Minibinder mutations against a BRCT domain-containing protein from Malus

The target is a BRCT domain-containing protein from Malus: MTEGSSPAKTFVGVRFLLLGFDPFDKHQVRSKLVDCGGEDVAHYSPNCTHVIVDKIVYDDPVCVAARNDAKTLVTALWVHHSFDVELPIDPTWKMGPRSSHVSI

The starting binder is: SRFSPAERRRRYRRLEREALYHIEQTRQQLAELRAAPAGGGEAERRRQEEEILEEYLAFFQRVLRLARRLLAQ

Structure prediction before any mutation:
Amino acid sequence: MTEGSSPAKTFVGVRFLLLGFDPFDKHQVRSKLVDCGGEDVAHYSPNCTHVIVDKIVYDDPVCVAARNDAKTLVTALWVHHSFDVELPIDPTWKMGPRSSHVSI
Amino acid sequence: SRFSPAERRRRYRRLEREALYHIEQTRQQLAELRAAPAGGGEAERRRQEEEILEEYLAFFQRVLRLARRLLAQ
């Protein structure tokens, strides 16, 4: 009765970059993503689809870059909650049609 | 699914409780932010923070609705 059960494909197609986490939180979040089909891309690039931060700070350079490049910008709660329901929940930054994310 | 039906329902109930908690906390933070005095020079910072808190609120409301839909199955 462990996380070792056959995991769903919750994060298939998610190519993620984790920024601003301490090592313990980073490991926990990364494990959930990778176990469910996510790919750790290690650096910000056109191949990166999701930027996952410890806290969204409006004018932080990485948060600005993610918005300008239309990448999905989320926190660890998105990962933990999506993992628990076994499907990717609509991300934090989607507030109707005003969002700059592609998924609008 | 990686979890048994009973485990899934326990997770969905926990998610419901956590979403309700975060909705309440976010509403309190918004109320405090809106009640605090702000000079004209801080209006943009307040608006930016309100936008982030509103987006968190919307996210947790989506989690709550999803958890309840899953529990109703």
């Amino acid at each position: 009765m462990t996380e070792g059960s056959s995991p769903a494909k919750t994060f298939v197609g998610v190519r993620f970059l984790l920024l601003g986490f301490d090592p313990f939180d980073k490991h926990q979040v990364r494990s959930k993503l990778v176990d469910c089909g996510g790919e750790d891309v290690a650096h910000y690039s056109p191949n990166c689809t999701h930027v996952i931060v410890d806290k969204i700070v409006y004018d932080d350079p990485v948060c600005v870059a993610a918005r300008n490049d239309a990448k999905t910008l989320v926190t660890a709660l998105w990962v933990h909650h999506s993992f628990d329901v076994e499907l990717p929940i609509d991300p934090t930054w989607k507030m109707g049609p005003r969002s700059s994310h592609v998924s609008i | 699914s990686r979890f048994s039906p009973a485990e899934r329902r326990r997770r969905y109930r926990r998610l419901e409780r956590e979403a309700l908690y975060h909705i309440e906390q976010t509403r309190q933070q918004l109320a405090e932010l809106r009640a605090a005095p702000a000079g004209g020079g801080e209006a943009e910072r307040r608006r930016q923070e309100e936008e982030i808190l509103e987006e968190y609120l919307a996210f947790f409301q989506r989690v709550l609705r999803l958890a309840r839909r899953l529990l109703a199955q």

All structures and effects here are computational predictions, unconfirmed by experiment.

The first step makes E51I and E54F in the starting binder, and its predicted hold on the target is about unchanged. Both sit in helix 2. I51 rests against target Y58, which the glutamate only grazes, and position 54 trades target M95 for V102 and I104. Binder F3 and F60 lose target F83 and H81, respectively, perhaps offsetting the gains. The starting design remains the parent, the best so far, on which the next step builds.

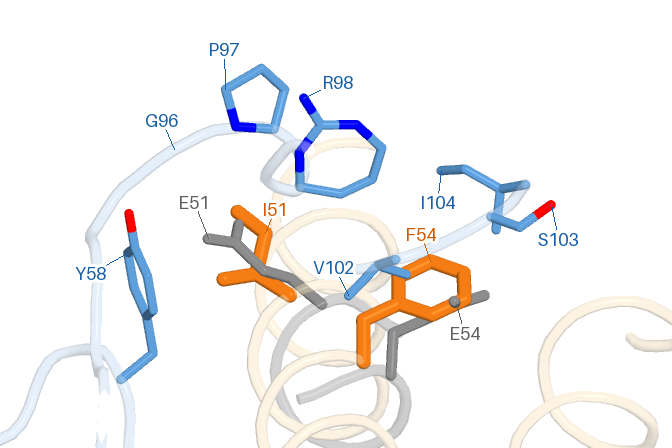
E51I and E54F near target Y58, V102 and I104, with old side chains gray, new ones orange and target residues blue. The close-ups each come from a single predicted structure, whose polar contacts are dashed; the description keeps to bonds found in a majority of the models.

What I52F and E55Y do is sharply reduce predicted binding. In the parent, I52 lies against target Y58 and W93, and E55 against W93 and M95. Two aromatic rings may crowd this patch, but the variant cannot be placed reliably enough to tell. Neither is kept.

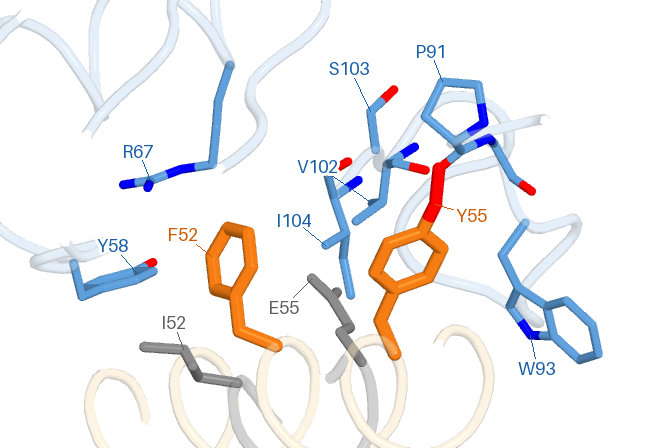
I52F and E55Y near target Y58, R67 and W93.

If the binder takes I52P and F60Q, its complex is expected to form far less readily, so the parent stays. No trustworthy binding position emerges. Proline may distort helix 2 beside target Y58, while glutamine removes the ring that meets target L77 and H81.

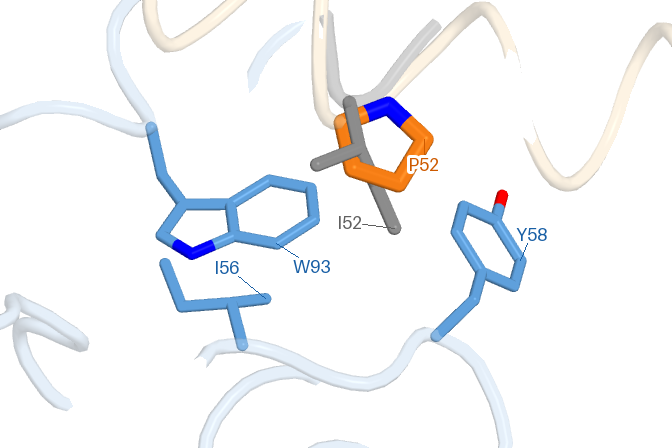
I52P, overlaid on the parent's pose, with target I56, Y58 and W93.

After Q48A and L70F, the binder is predicted to bind more loosely, and both are dropped. A48 still reaches target Y58, but F70, late in helix 2, loses the leucine's contact with target V85, suggesting that the ring fits poorly there. Binder F3 also leaves target F83.

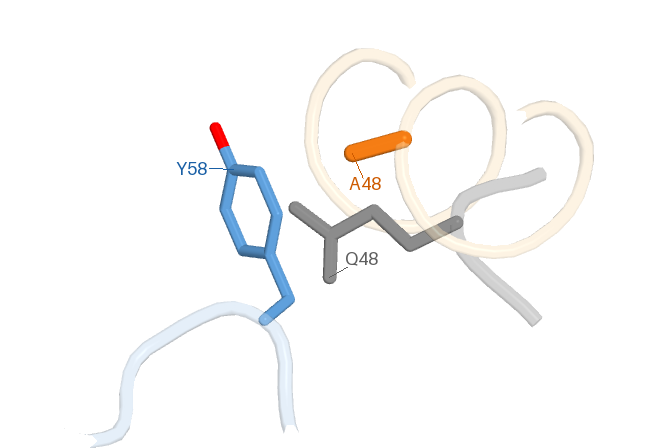
Q48A beside target Y58.

With I52V and R62A, the modelled hold loosens, and the parent is retained. V52 keeps target Y58 and touches I56 in place of W93. Alanine cannot make the hydrogen bonds that R62 gives the backbone of target D90 and P91, a plausible cost. Binder F3, F59 and F60 also lose some packing, although E55 gains a salt bridge to target R67.

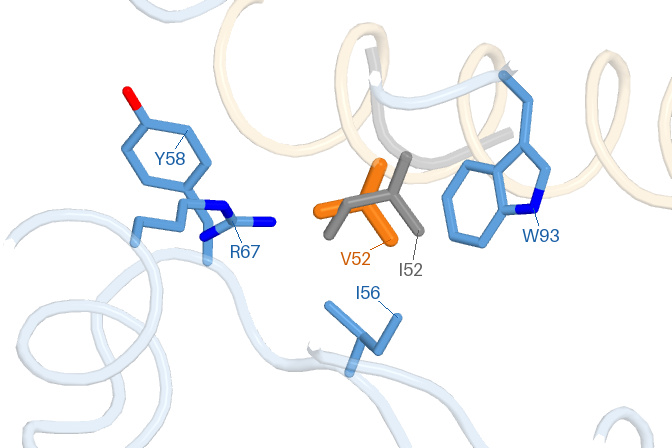
I52V among target I56, Y58, R67 and W93.

What I52L and F59L do is greatly reduce computed binding, leaving the binder's placement uncertain. The parent's F59 nestles among target W78, I89 and T92. Leucine is hydrophobic too, but may fill that space poorly, and at 52 it branches differently from isoleucine. The pair is discarded.

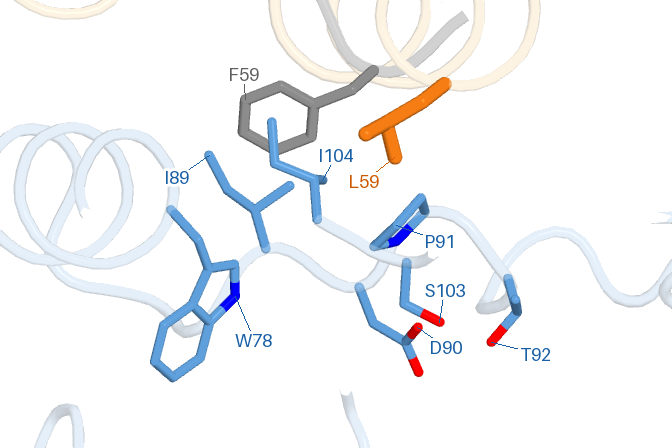
F59L near target W78, I89 and T92.

If helix 1 takes E7D and R11N, the complex is predicted to form about as readily, and the parent stands. Position 7 has no lasting contact either way. N11 only brushes target D84, where R11 forms a salt bridge. That bridge seems dispensable, perhaps because binder R14 also pairs with D84.

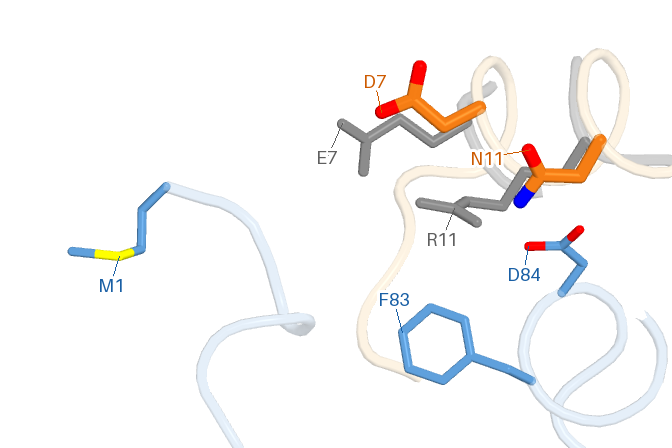
E7D and R11N near target M1, F83 and D84.

After F59T and F60Q, the binder is expected to bind far more loosely, and neither mutation is kept. The parent's adjacent rings cover target L77, W78, H81, I89 and T92. Smaller polar side chains would bury less of this largely hydrophobic surface, though the variant yields no dependable structure to check.

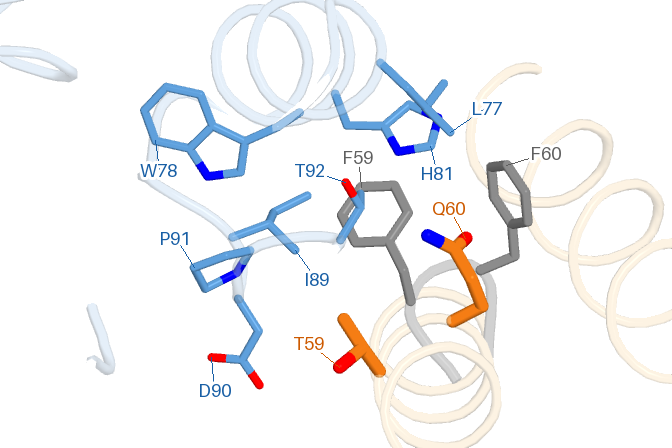
F59T and F60Q facing target L77, W78, H81 and I89.

With R14H and L66F, the predicted hold loosens greatly, so the parent carries on. Histidine, shorter and mostly uncharged, is a poor substitute in the salt bridge to target D84. Phenylalanine may be too bulky where L66 meets target V85 and I89. The binding arrangement is unresolved, and either mutation could be responsible.

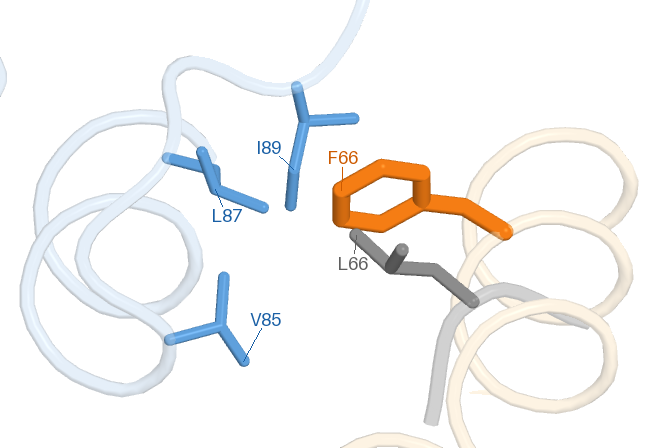
L66F near target V85, L87 and I89.

What F3L and F60Y do is reduce expected binding, and both are left behind. Y60 keeps target L77 and H81 and adds a hydrogen bond to H81. However, L3 in the opening loop only skims target D84 and E86, whereas F3 leans on F83 and E86. Binder E55, Y56 and L66 also shed contacts, so lost packing may outweigh the new bond.

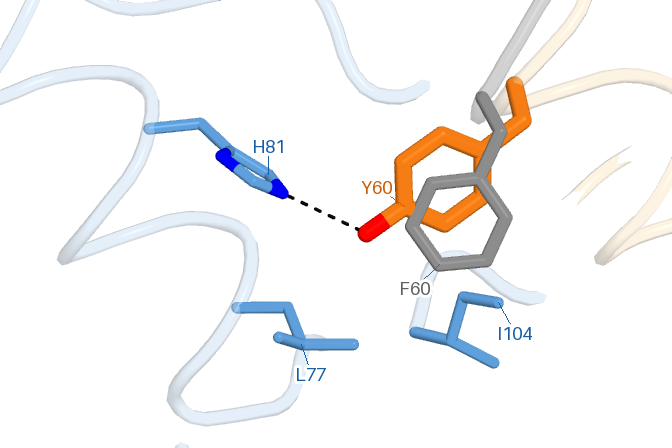
F60Y beside target L77, H81 and I104.

If the binder undergoes E7Q and E18Q, its complex is expected to form less readily, and the parent stays. Position 7 still has no stable partner. Q18 in helix 1 engages target H81 more fully, and binder F59 replaces F60 against that histidine. These contacts do not explain the decline.

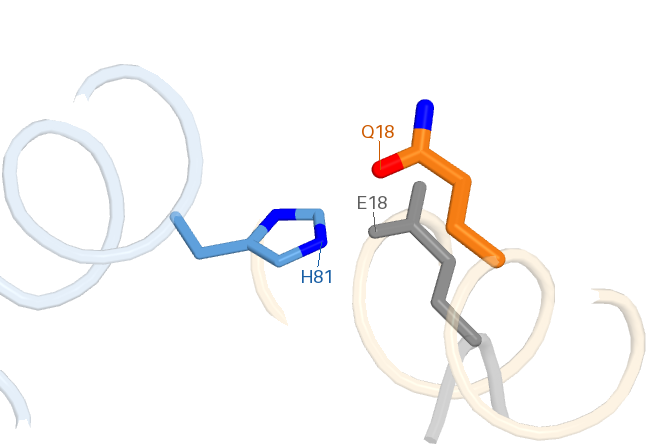
E18Q beside target H81.

After R2M and A38V, both in loops, the binder is predicted to bind tighter, and it becomes the parent. M2 keeps the arginine's contact with target F83 and its backbone hydrogen bond to E86, and also reaches target A8 and C36. A flexible nonpolar side chain plausibly suits this hydrophobic spot. Position 38 makes no consistent contact before or after, which points toward M2, but neither mutation is tried alone.

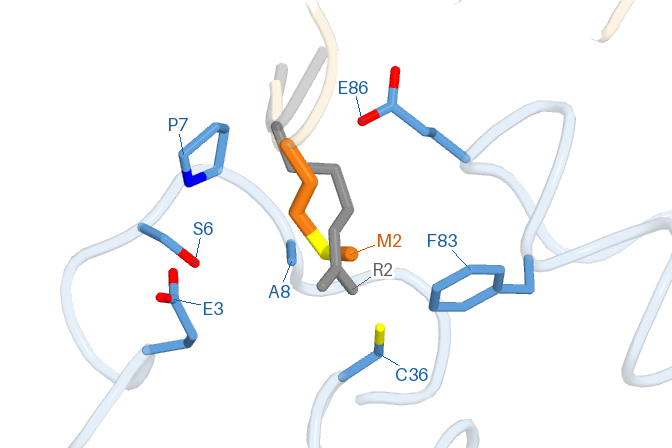
R2M among target A8, C36, F83 and E86.

With Q48G and I52V, the modelled hold tightens, and both pass into the parent. G48 largely releases target Y58, while V52 meets target I56 and Y58 as the isoleucine now does. Binder Y56 gains a hydrogen bond to the backbone of target I56, H22 gains target L77 and M2 adds packing against E86, though L15 leaves target D84. Smaller side chains may let helix 2 settle differently. This also suggests that the earlier loss with I52V owes more to R62A.

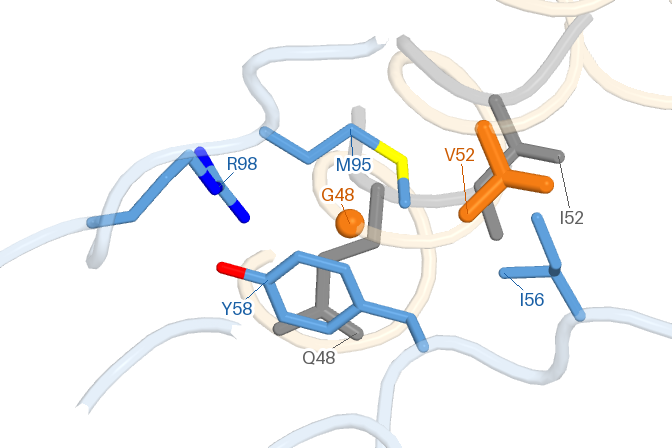
Q48G and I52V near target I56, Y58 and M95.

What E55G and F60H do is boost predicted binding, making this variant the parent. Both positions actually touch less: G55 loses target M95 and only grazes W93, and H60 hardly reaches target L77, on which F60 rests. Binder A58 now meets target W93 as Y56 and F59 leave it, and R62 settles against target D90. Removing the glutamate may make room around W93, but the contacts give no clear explanation.

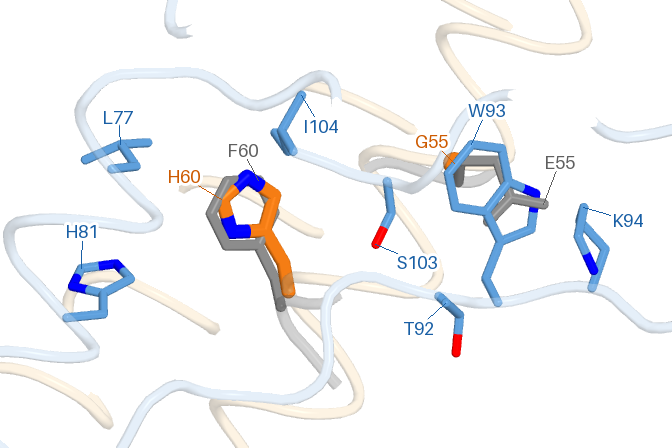
E55G and F60H near target L77, H81 and W93.

If the binder takes H22L and V52I, its complex is predicted to form about as readily, so the parent is unchanged. L22 in helix 1 has less contact with target L77 than the histidine, and I52 keeps target I56 and Y58. Binder E44 and E49 gain contacts with Y58, possibly compensating. Valine and isoleucine, both branched close to the backbone, each seem to fit position 52.

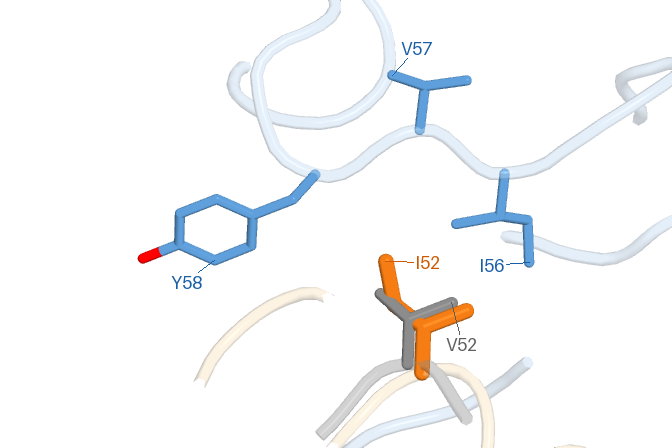
V52I beside target I56, V57 and Y58.

After E54N and L66A, the binder is predicted to bind far more loosely, and the pair is dropped. Position 54 loses only a faint touch on target W93, but A66 falls short of target V85 and I89, making the missing leucine the likelier cause. Farther away, binder M2 loses target A8 and C36, and F3 loses F83.

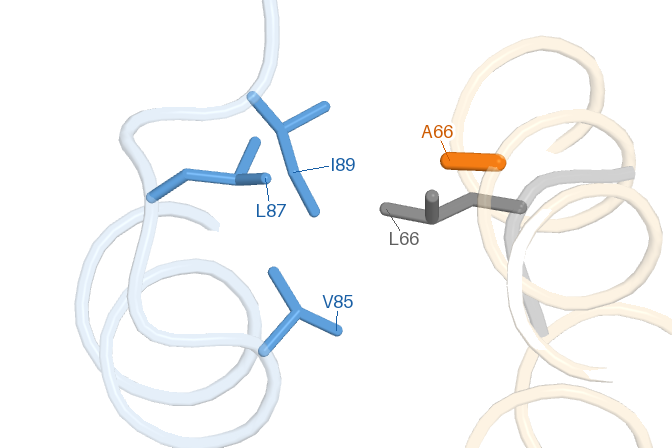
L66A near target V85, L87 and I89.

The best design overall carries R2M, A38V, Q48G, I52V, E55G and F60H. It is predicted to bind far better than the start, through a confidently modelled interface: SMFSPAERRRRYRRLEREALYHIEQTRQQLAELRAAPVGGGEAERRRGEEEVLEGYLAFHQRVLRLARRLLAQ

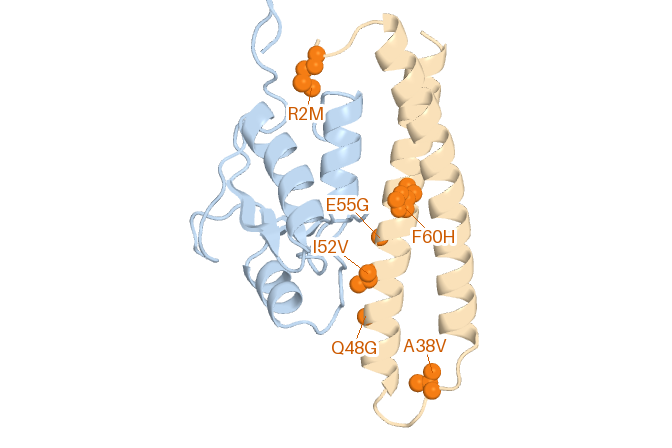
The final complex, with the target pale blue, the binder pale orange and side chains that differ from the start as orange spheres.

Against this target, the predictions favor a closely fitted hydrophobic face on helix 2. That means valine or isoleucine at 52 against target I56 and Y58, phenylalanine at 59 against W78, H81 and I89, and leucines at 66 and 70 against V85. Binder Y56 and R62 add hydrogen bonds to the target's backbone, though Y56 is never varied. In the opening loop, methionine at 2 and phenylalanine at 3 are favored around target F83 and E86. On helix 1, arginine at 14 pairs with target D84, while R11 appears replaceable.

The predictions also favor glycine at binder positions 48 and 55 and histidine at 60, in the combinations tried. They disfavor variants with proline, leucine or phenylalanine at 52, a smaller side chain at 59, glutamine or tyrosine at 60, alanine at 62, or either alanine or phenylalanine at 66. Every mutation comes with a partner, so each of these preferences is an inference.